Student: A phenylalanine lies in the middle of this site, surrounded by aromatic side chains from a 92-residue minibinder. The target is the DH domain of human A-kinase anchor protein 13.

Target sequence: KRQEVIYELMQTEFHHVRTLKIMSGVYSQGMMADLLFEQQMVEKLFPCLDELISIHSQFFQRILERKKESLVDKSEKNFLIKRIGDVLVNQFSGENAERLKKTYGKFCGQHNQSVNYFKDLYAKDKRFQAFVKKKMSSSVVRRLGIPECILLVTQRITKYPVLFQRILQCTKDNEVEQEDLAQSLSLVKDVIGAVDSK

Starting binder: GKKLYQKEMEKMAEEAFDIAEDSFDKNFDSDTLEKLFSLFFQILGVYFKWDYFSDKYEDDDSDAVKAKQEELYLILKRKFNELKKVLNEALQ

This is the structural model for those sequences.
Amino acid sequence: KRQEVIYELMQTEFHHVRTLKIMSGVYSQGMMADLLFEQQMVEKLFPCLDELISIHSQFFQRILERKKESLVDKSEKNFLIKRIGDVLVNQFSGENAERLKKTYGKFCGQHNQSVNYFKDLYAKDKRFQAFVKKKMSSSVVRRLGIPECILLVTQRITKYPVLFQRILQCTKDNEVEQEDLAQSLSLVKDVIGAVDSK
Amino acid sequence: GKKLYQKEMEKMAEEAFDIAEDSFDKNFDSDTLEKLFSLFFQILGVYFKWDYFSDKYEDDDSDAVKAKQEELYLILKRKFNELKKVLNEALQ
């Protein structure tokens, strides 16, 4: 049960990193390279994208490293993650929390303008429309369009409290882990609150 | 236009994603998972480089453009073959 929720956190973080990389490698790069958009115009759709990629790629890697460190005997095939609360506290406190507040504050604060800019551009610029249709037809993109990417990114941080609480609810007989998970839940709620105040 | 290796590139990138996603259900050890995810994101990066290069030079039939497309294809293919090897060893 606890490991199932931790795997859900890992799997959903993997999907989030993939979404960010599609936004960057398909849409942002294609707009600049193929359609000759300037960077500031691309940032109207995807503010802080490189920093978001850095934040979430590092977070995913830290979770994987904790899974690797949980191996007590390398001959064992069932790896139980006994401690993850400290990783979560680290991600949502200090410098990492300030990075999240800054990037998500800007991304979420301008998401309506980003979606409206997309809609206007899509309706009025036939080269942009053709580009988006072409990229969405790729099996690698799996029909993930620009508005859907923006929505998924704006929603990501609100998914963490549910996951952290479920991990905490499934954590037994480990007071240090319970305290770290409770702290991580408080910290992520503070980050969300700071982002919502924009 | 002239997107050399498009079917092969898309098939390998799509299969790499499926392998990485399915690995969450396979109870692999952490070293295997780290290798699978790292290779998947490397494959995705090479695919994006090939895709934007091919689109940028769509109207250029020169041997130099074709050679670059083939270079990126061979890089992705090598990484894909490594990914399959890691998967196959883990399933044994």
């Amino acid at each position: 049960k606890r490991q199932e929720v931790i795997y859900e956190l890992m799997q959903t973080e993997f999907h989030h990193v993939r979404t960010l990389k599609i936004m960057s490698g398909v849409y942002s790069q294609g707009m600049m390279a193929d359609l000759l958009f300037e960077q500031q115009m691309v940032e109207k759709l995807f503010p802080c994208l490189d920093e978001l990629i850095s934040i979430h790629s590092q977070f995913f890697q830290r979770i994987l490293e904790r899974k690797k460190e949980s191996l007590v005997d390398k001959s064992e095939k069932n790896f139980l993650i006994k401690r993850i609360g400290d990783v979560l506290v680290n991600q949502f406190s200090g410098e990492n929390a300030e990075r999240l507040k800054k990037t998500y504050g800007k991304f979420c604060g301008q998401h309506n303008q980003s979606v409206n800019y997309f809609k206007d551009l899509y309706a009025k610029d036939k080269r942009f429309q053709a580009f988006v249709k072409k990229k969405m037809s790729s099996s690698v993109v799996r029909r993930l369009g620009i508005p859907e990417c923006i929505l998924l990114v704006t929603q990501r941080i609100t998914k963490y409290p549910v996951l952290f609480q479920r991990i905490l609810q499934c954590t037994k007989d480990n007071e240090v882990e319970q305290e770290d998970l409770a702290q991580s839940l408080s910290l992520v709620k503070d980050v969300i609150g700071a982002v919502d105040s924009k | 236009g002239k997107k050399l290796y498009q079917k092969e590139m898309e098939k390998m990138a799509e299969e790499a994603f499926d392998i990485a996603e399915d690995s969450f259900d396979k109870n692999f050890d952490s070293d295997t998972l780290e290798k699978l995810f790292s290779l998947f994101f490397q494959i995705l990066g090479v695919y994006f480089k090939w895709d934007y290069f091919s689109d940028k030079y769509e109207d250029d039939d020169s041997d130099a453009v074709k050679a670059k497309q083939e270079e990126l294809y061979l890089i992705l293919k090598r990484k894909f073959n490594e990914l399959k090897k890691v998967l196959n060893e883990a399933l044994q």

How do they fit together?

Tutor: All structures and binding effects here are inferred by computation, not observed. That phenylalanine is target F14, met by binder F17, F24, F37, F40 and F41. Farther along, binder D51 and D55 pair with target lysines.

Student: Is the binder weaker or stronger with the mutation D55Q?

Tutor: Far weaker than the start, by prediction. In the binder's second helix, D55 forms salt bridges with target K134 and K135. Glutamine avoids the like charge of target D34 and hydrogen-bonds to K134, but loses both bridges, which probably matter more.

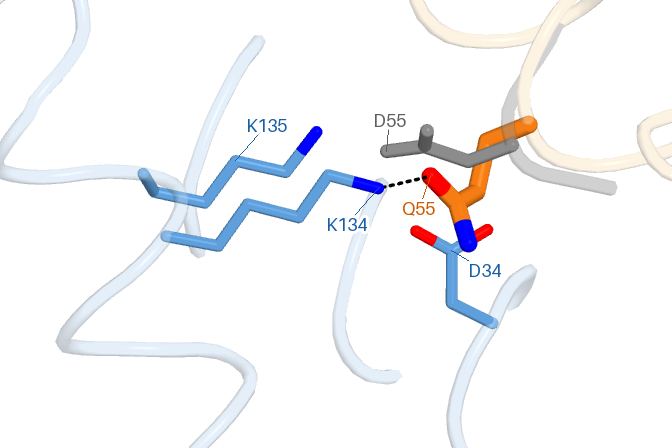
Binder mutation D55Q, with the old side chain gray, the new one orange, and target D34, K134 and K135 blue. Throughout, dashed lines are the polar contacts of just the one model drawn; some don't hold up in repeat predictions, and the text doesn't count them.

Student: Does F40L weaken or strengthen the grip?

Tutor: It greatly weakens the predicted grip. Binder F40, in the second helix, rests against target F14 and R18. With leucine, the binder cannot be placed reliably, so there are no new contacts to compare, though the ring may be needed to fill that space.

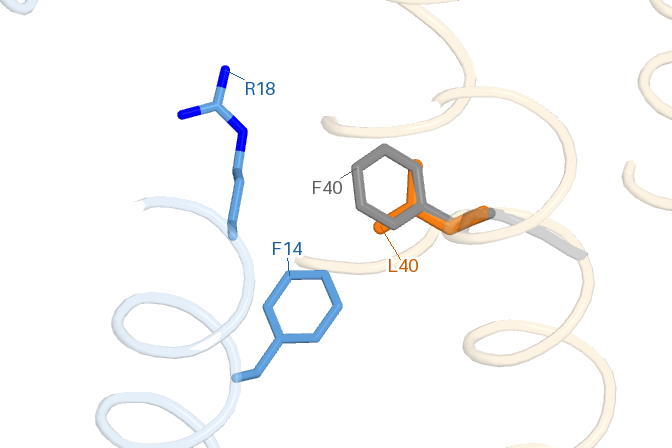
Binder mutation F40L with target F14 and R18.

Student: Does D29S make a better or a worse binder?

Tutor: A worse one, as modelled. Binder D29, in the loop between the first two helices, lies against target F79, while serine only grazes target K67 and L71. New backbone hydrogen bonds from binder F24 and D25 to target Y7 apparently fail to compensate.

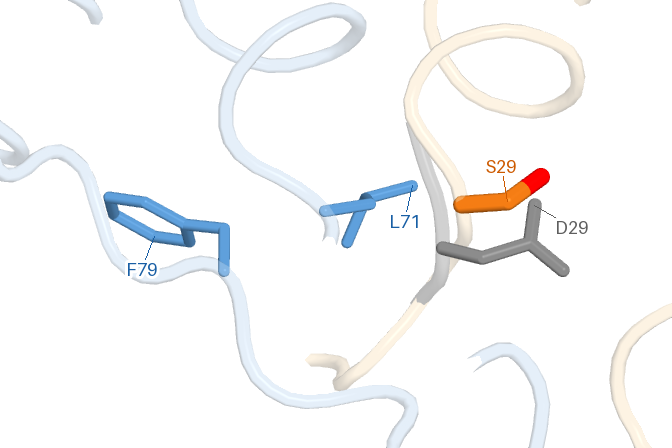
Binder mutation D29S with target L71 and F79.

Student: Weaker or stronger with E10Y?

Tutor: Far weaker in the prediction, so the start remains the running best. Binder E10, in the first helix, skims the target loop from S138 to V140, and tyrosine settles against S139. Binder D29 loses target F79, but the contacts do not clearly explain so large a drop.

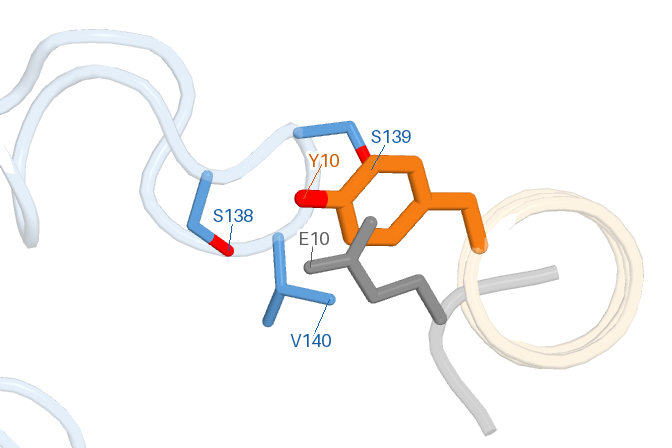
Binder mutation E10Y with target S138, S139 and V140.

Student: What does E34Y do to the grip?

Tutor: It strengthens the computed grip, and this variant becomes the running best. Binder E34, in the second helix, has a salt bridge with target K68. Tyrosine instead lies along target Q61, L64 and E65, hydrogen-bonding to E65 and the backbone of Q61. The broader contact seems to outweigh the lost bridge.

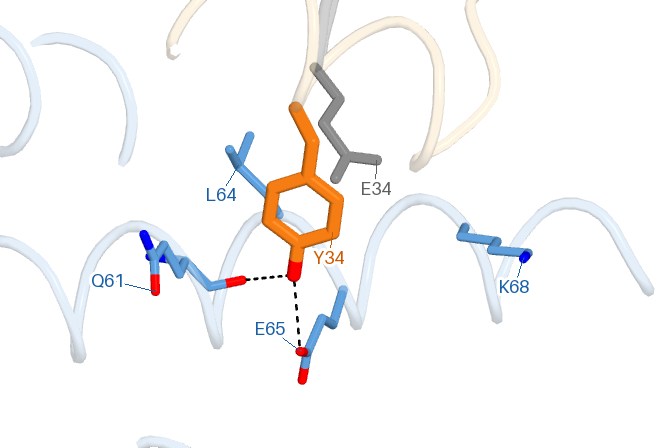
Binder mutation E34Y with target Q61, L64, E65 and K68.

Student: With Y34 in place, is the binder better or worse for N27D?

Tutor: Worse, by prediction, so it is not kept. Either side chain at this loop position touches target F79. The cost may lie elsewhere: binder Y34 loses target L64, and binder E58 loses a salt bridge with target K134.

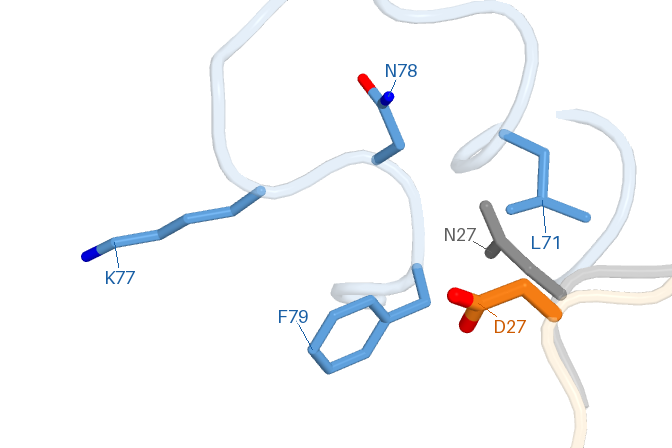
Binder mutation N27D with target L71, K77, N78 and F79.

Student: Is the Y52N variant weaker or stronger?

Tutor: Stronger, as modelled, and Y52N joins E34Y in the running best. Binder Y52, in the second helix, leans on target A33 and D34. Asparagine hydrogen-bonds to target K135 and the backbone of G25, while binder K56 reaches the backbone of target A33. A smaller side chain may fit this spot more easily.

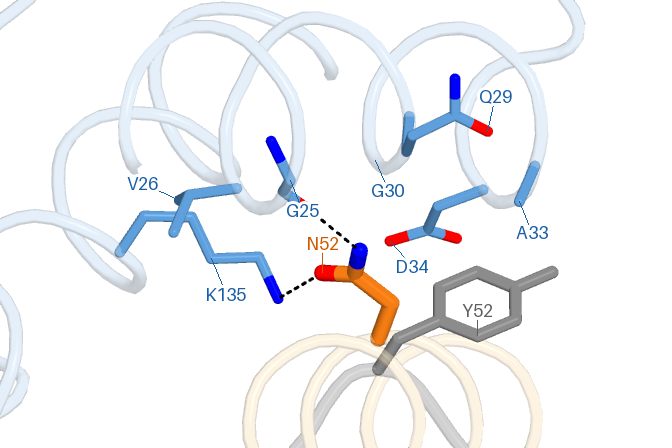
Binder mutation Y52N with target G25, V26, Q29, G30, A33, D34 and K135.

Student: On this new background, does N27D weaken or strengthen the grip?

Tutor: It again weakens the predicted grip. Binder N27 now touches target N78 and hydrogen-bonds to the backbone of K77 and F79, whereas aspartate only rests on F79. Unlike asparagine, aspartate cannot donate a side-chain hydrogen bond, which may contribute here.

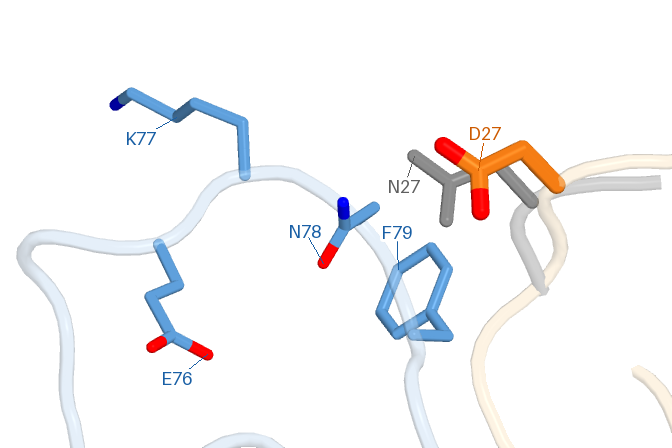
Binder mutation N27D with target E76, K77, N78 and F79.

Student: Does S23P give a better or a worse binder?

Tutor: A far worse one, computationally. Binder S23 hardly reaches target K67, and proline makes no lasting contact. Proline lacks a backbone amide hydrogen and probably distorts the first helix, which would explain why binder F17 and F24 both lose target F14.

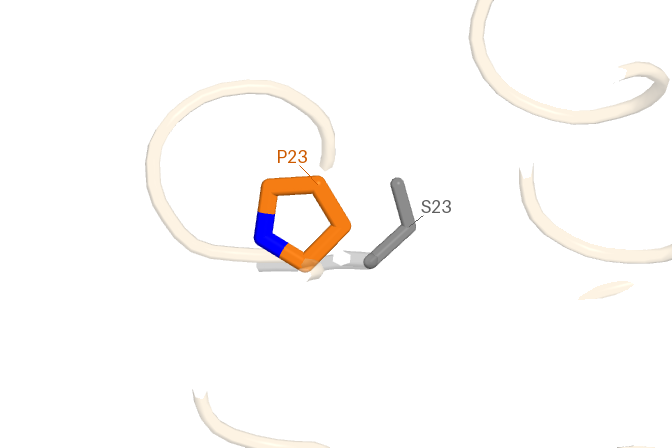
Binder mutation S23P, with no target residue near enough to be drawn.

Student: Weaker or stronger with F28K, F40Y and N52W together?

Tutor: Weaker, by prediction, so none is carried forward. Binder loop position 28 only brushes the target either way. Binder Y40 keeps the ring's contacts and adds a hydrogen bond to target R18. Binder W52 trades asparagine's hydrogen bonds for contact with target Q29 and A33. This variant alone cannot assign the blame.

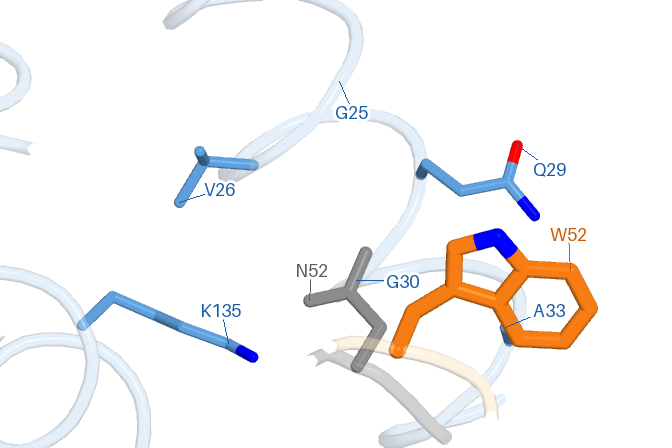
Binder mutation N52W with target G25, V26, Q29, G30, A33 and K135.

Student: Does L33A loosen or tighten the grip?

Tutor: Neither, the modelled grip is essentially unchanged, and leucine stays. Binder L33, in the second helix, sits against target L64 and K67, which alanine scarcely reaches. New hydrogen bonds from binder N27 to target Y7 and K67 may offset the loss.

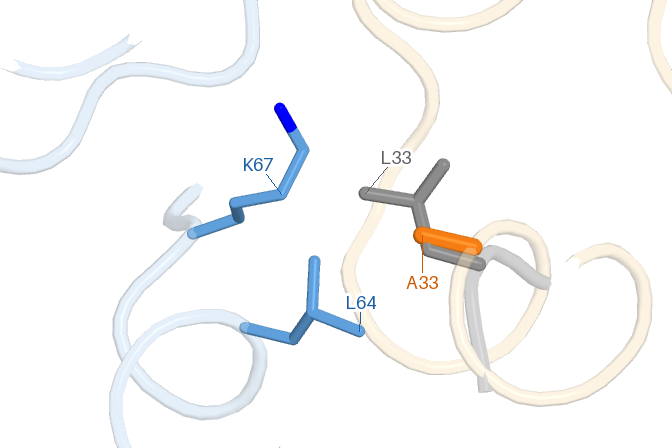
Binder mutation L33A with target L64 and K67.

Student: Do N27D, Y34K and L44E together make a better or a worse binder?

Tutor: A better one, as predicted, and all three enter the running best. Binder L44, in the second helix, has only marginal contact with target R18, K21 and V140, whereas glutamate lies against R18 and forms a salt bridge. Binder Y34 by now touches only target Q61, while lysine spans Q61, L64 and E65. Binder D27 rests on target N78 and F79 without asparagine's hydrogen bonds. Since N27D alone is unfavorable, the gain probably involves the other mutations, but neither is tested alone.

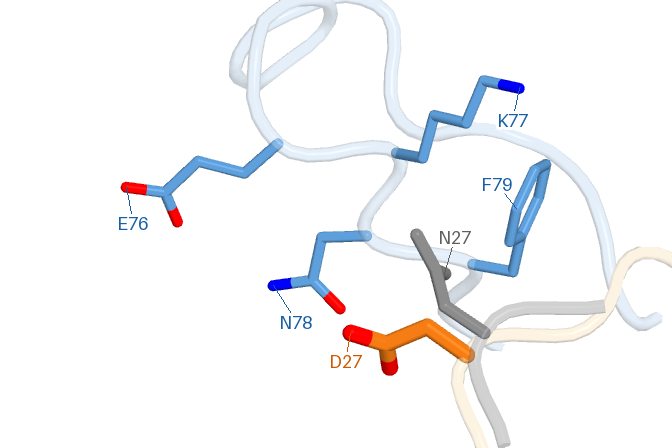
Binder mutation N27D with target E76, K77, N78 and F79.

Student: Weaker or stronger with just F40Y added?

Tutor: Neither, by prediction, so phenylalanine stays. Both rings contact target F14 and R18. The hydroxyl adds a hydrogen bond to R18, but binder E44 loses its packing there, perhaps cancelling the benefit. This suggests that F40Y is not the main fault in the variant with F28K and N52W.

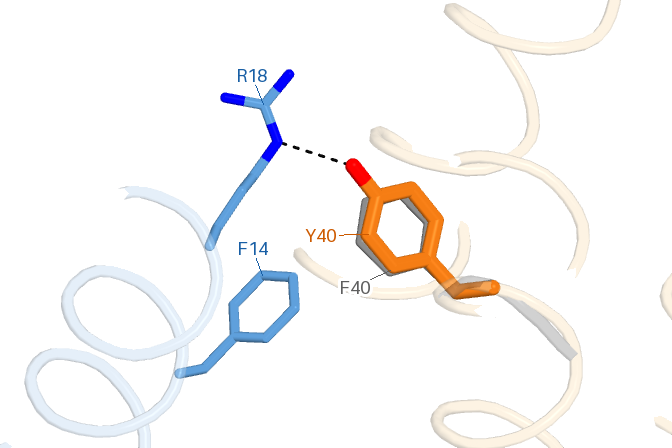
Binder mutation F40Y with target F14 and R18.

Student: Does S30G weaken or strengthen the grip?

Tutor: Neither, the computed grip is about the same, and serine is retained. At the start of the binder's second helix, glycine gives up contact with target E65 but keeps the hydrogen bond to target K67. That bond joins two backbones, which may be why the side chain matters little.

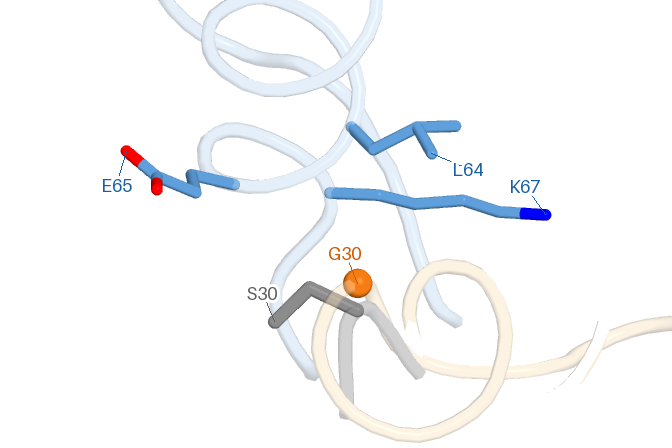
Binder mutation S30G with target L64, E65 and K67.

Student: Is the binder better or worse with N52L?

Tutor: Neither, it is predicted to stay comparable, and asparagine remains. Leucine exchanges the hydrogen bonds to target G25 and K135 for contact with target Q29 and G30. Those bonds therefore look replaceable, and the gain from Y52N may owe more to shedding a bulky ring.

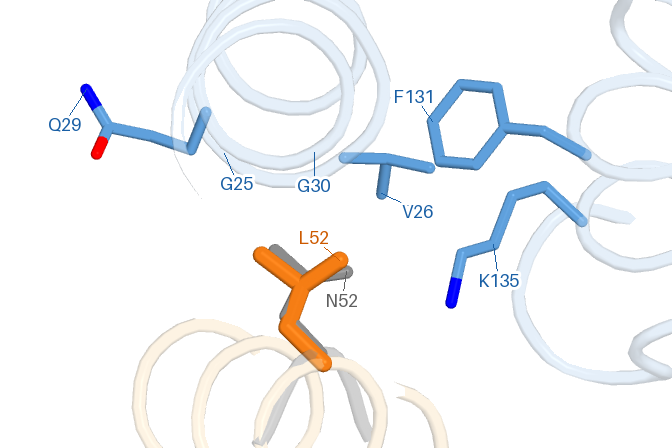
Binder mutation N52L with target G25, V26, Q29, G30, F131 and K135.

Student: Which variant is best overall?

Tutor: The one that differs from the start by N27D, E34K, L44E and Y52N. It is predicted to bind far better than the start, and its interface is modelled with confidence.

Final binder: GKKLYQKEMEKMAEEAFDIAEDSFDKDFDSDTLKKLFSLFFQIEGVYFKWDNFSDKYEDDDSDAVKAKQEELYLILKRKFNELKKVLNEALQ

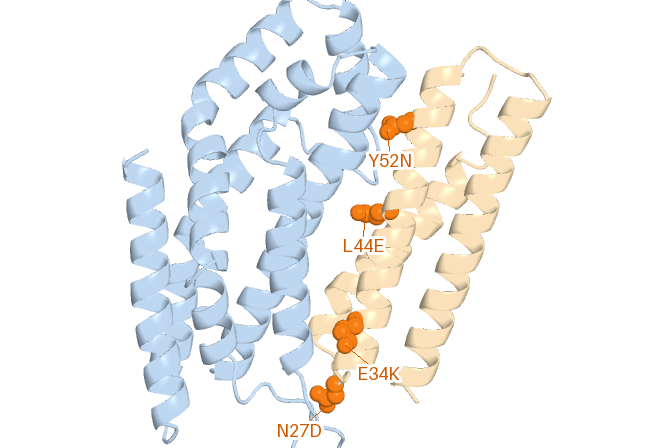
The whole final complex, with the target pale blue, the binder pale orange, and side chains that differ from the start as orange spheres.

Student: What does this target want from a binder?

Tutor: The predictions favor an aromatic core, with binder F17, F24, F37, F40 and F41 around target F14, and binder F48 against target I22, G25 and V26. Of these, only position 40 is varied, and it accepts phenylalanine or tyrosine but not leucine.

Around that core, they favor acidic side chains facing the target's positive charges, most clearly binder D55 beside target K134 and K135. Binder D18, E44, D51 and E58 also form salt bridges, though their separate worth is untested. Binder position 34 seems to suit a long side chain, tyrosine or lysine, lying against the target helix at Q61, and position 52 a medium one, asparagine or leucine. Binder positions 30 and 33 tolerate trimming.

The predictions disfavor binder changes that neutralize D55, put proline at 23 or tyrosine at 10, or alter the loop by D29S or by N27D alone.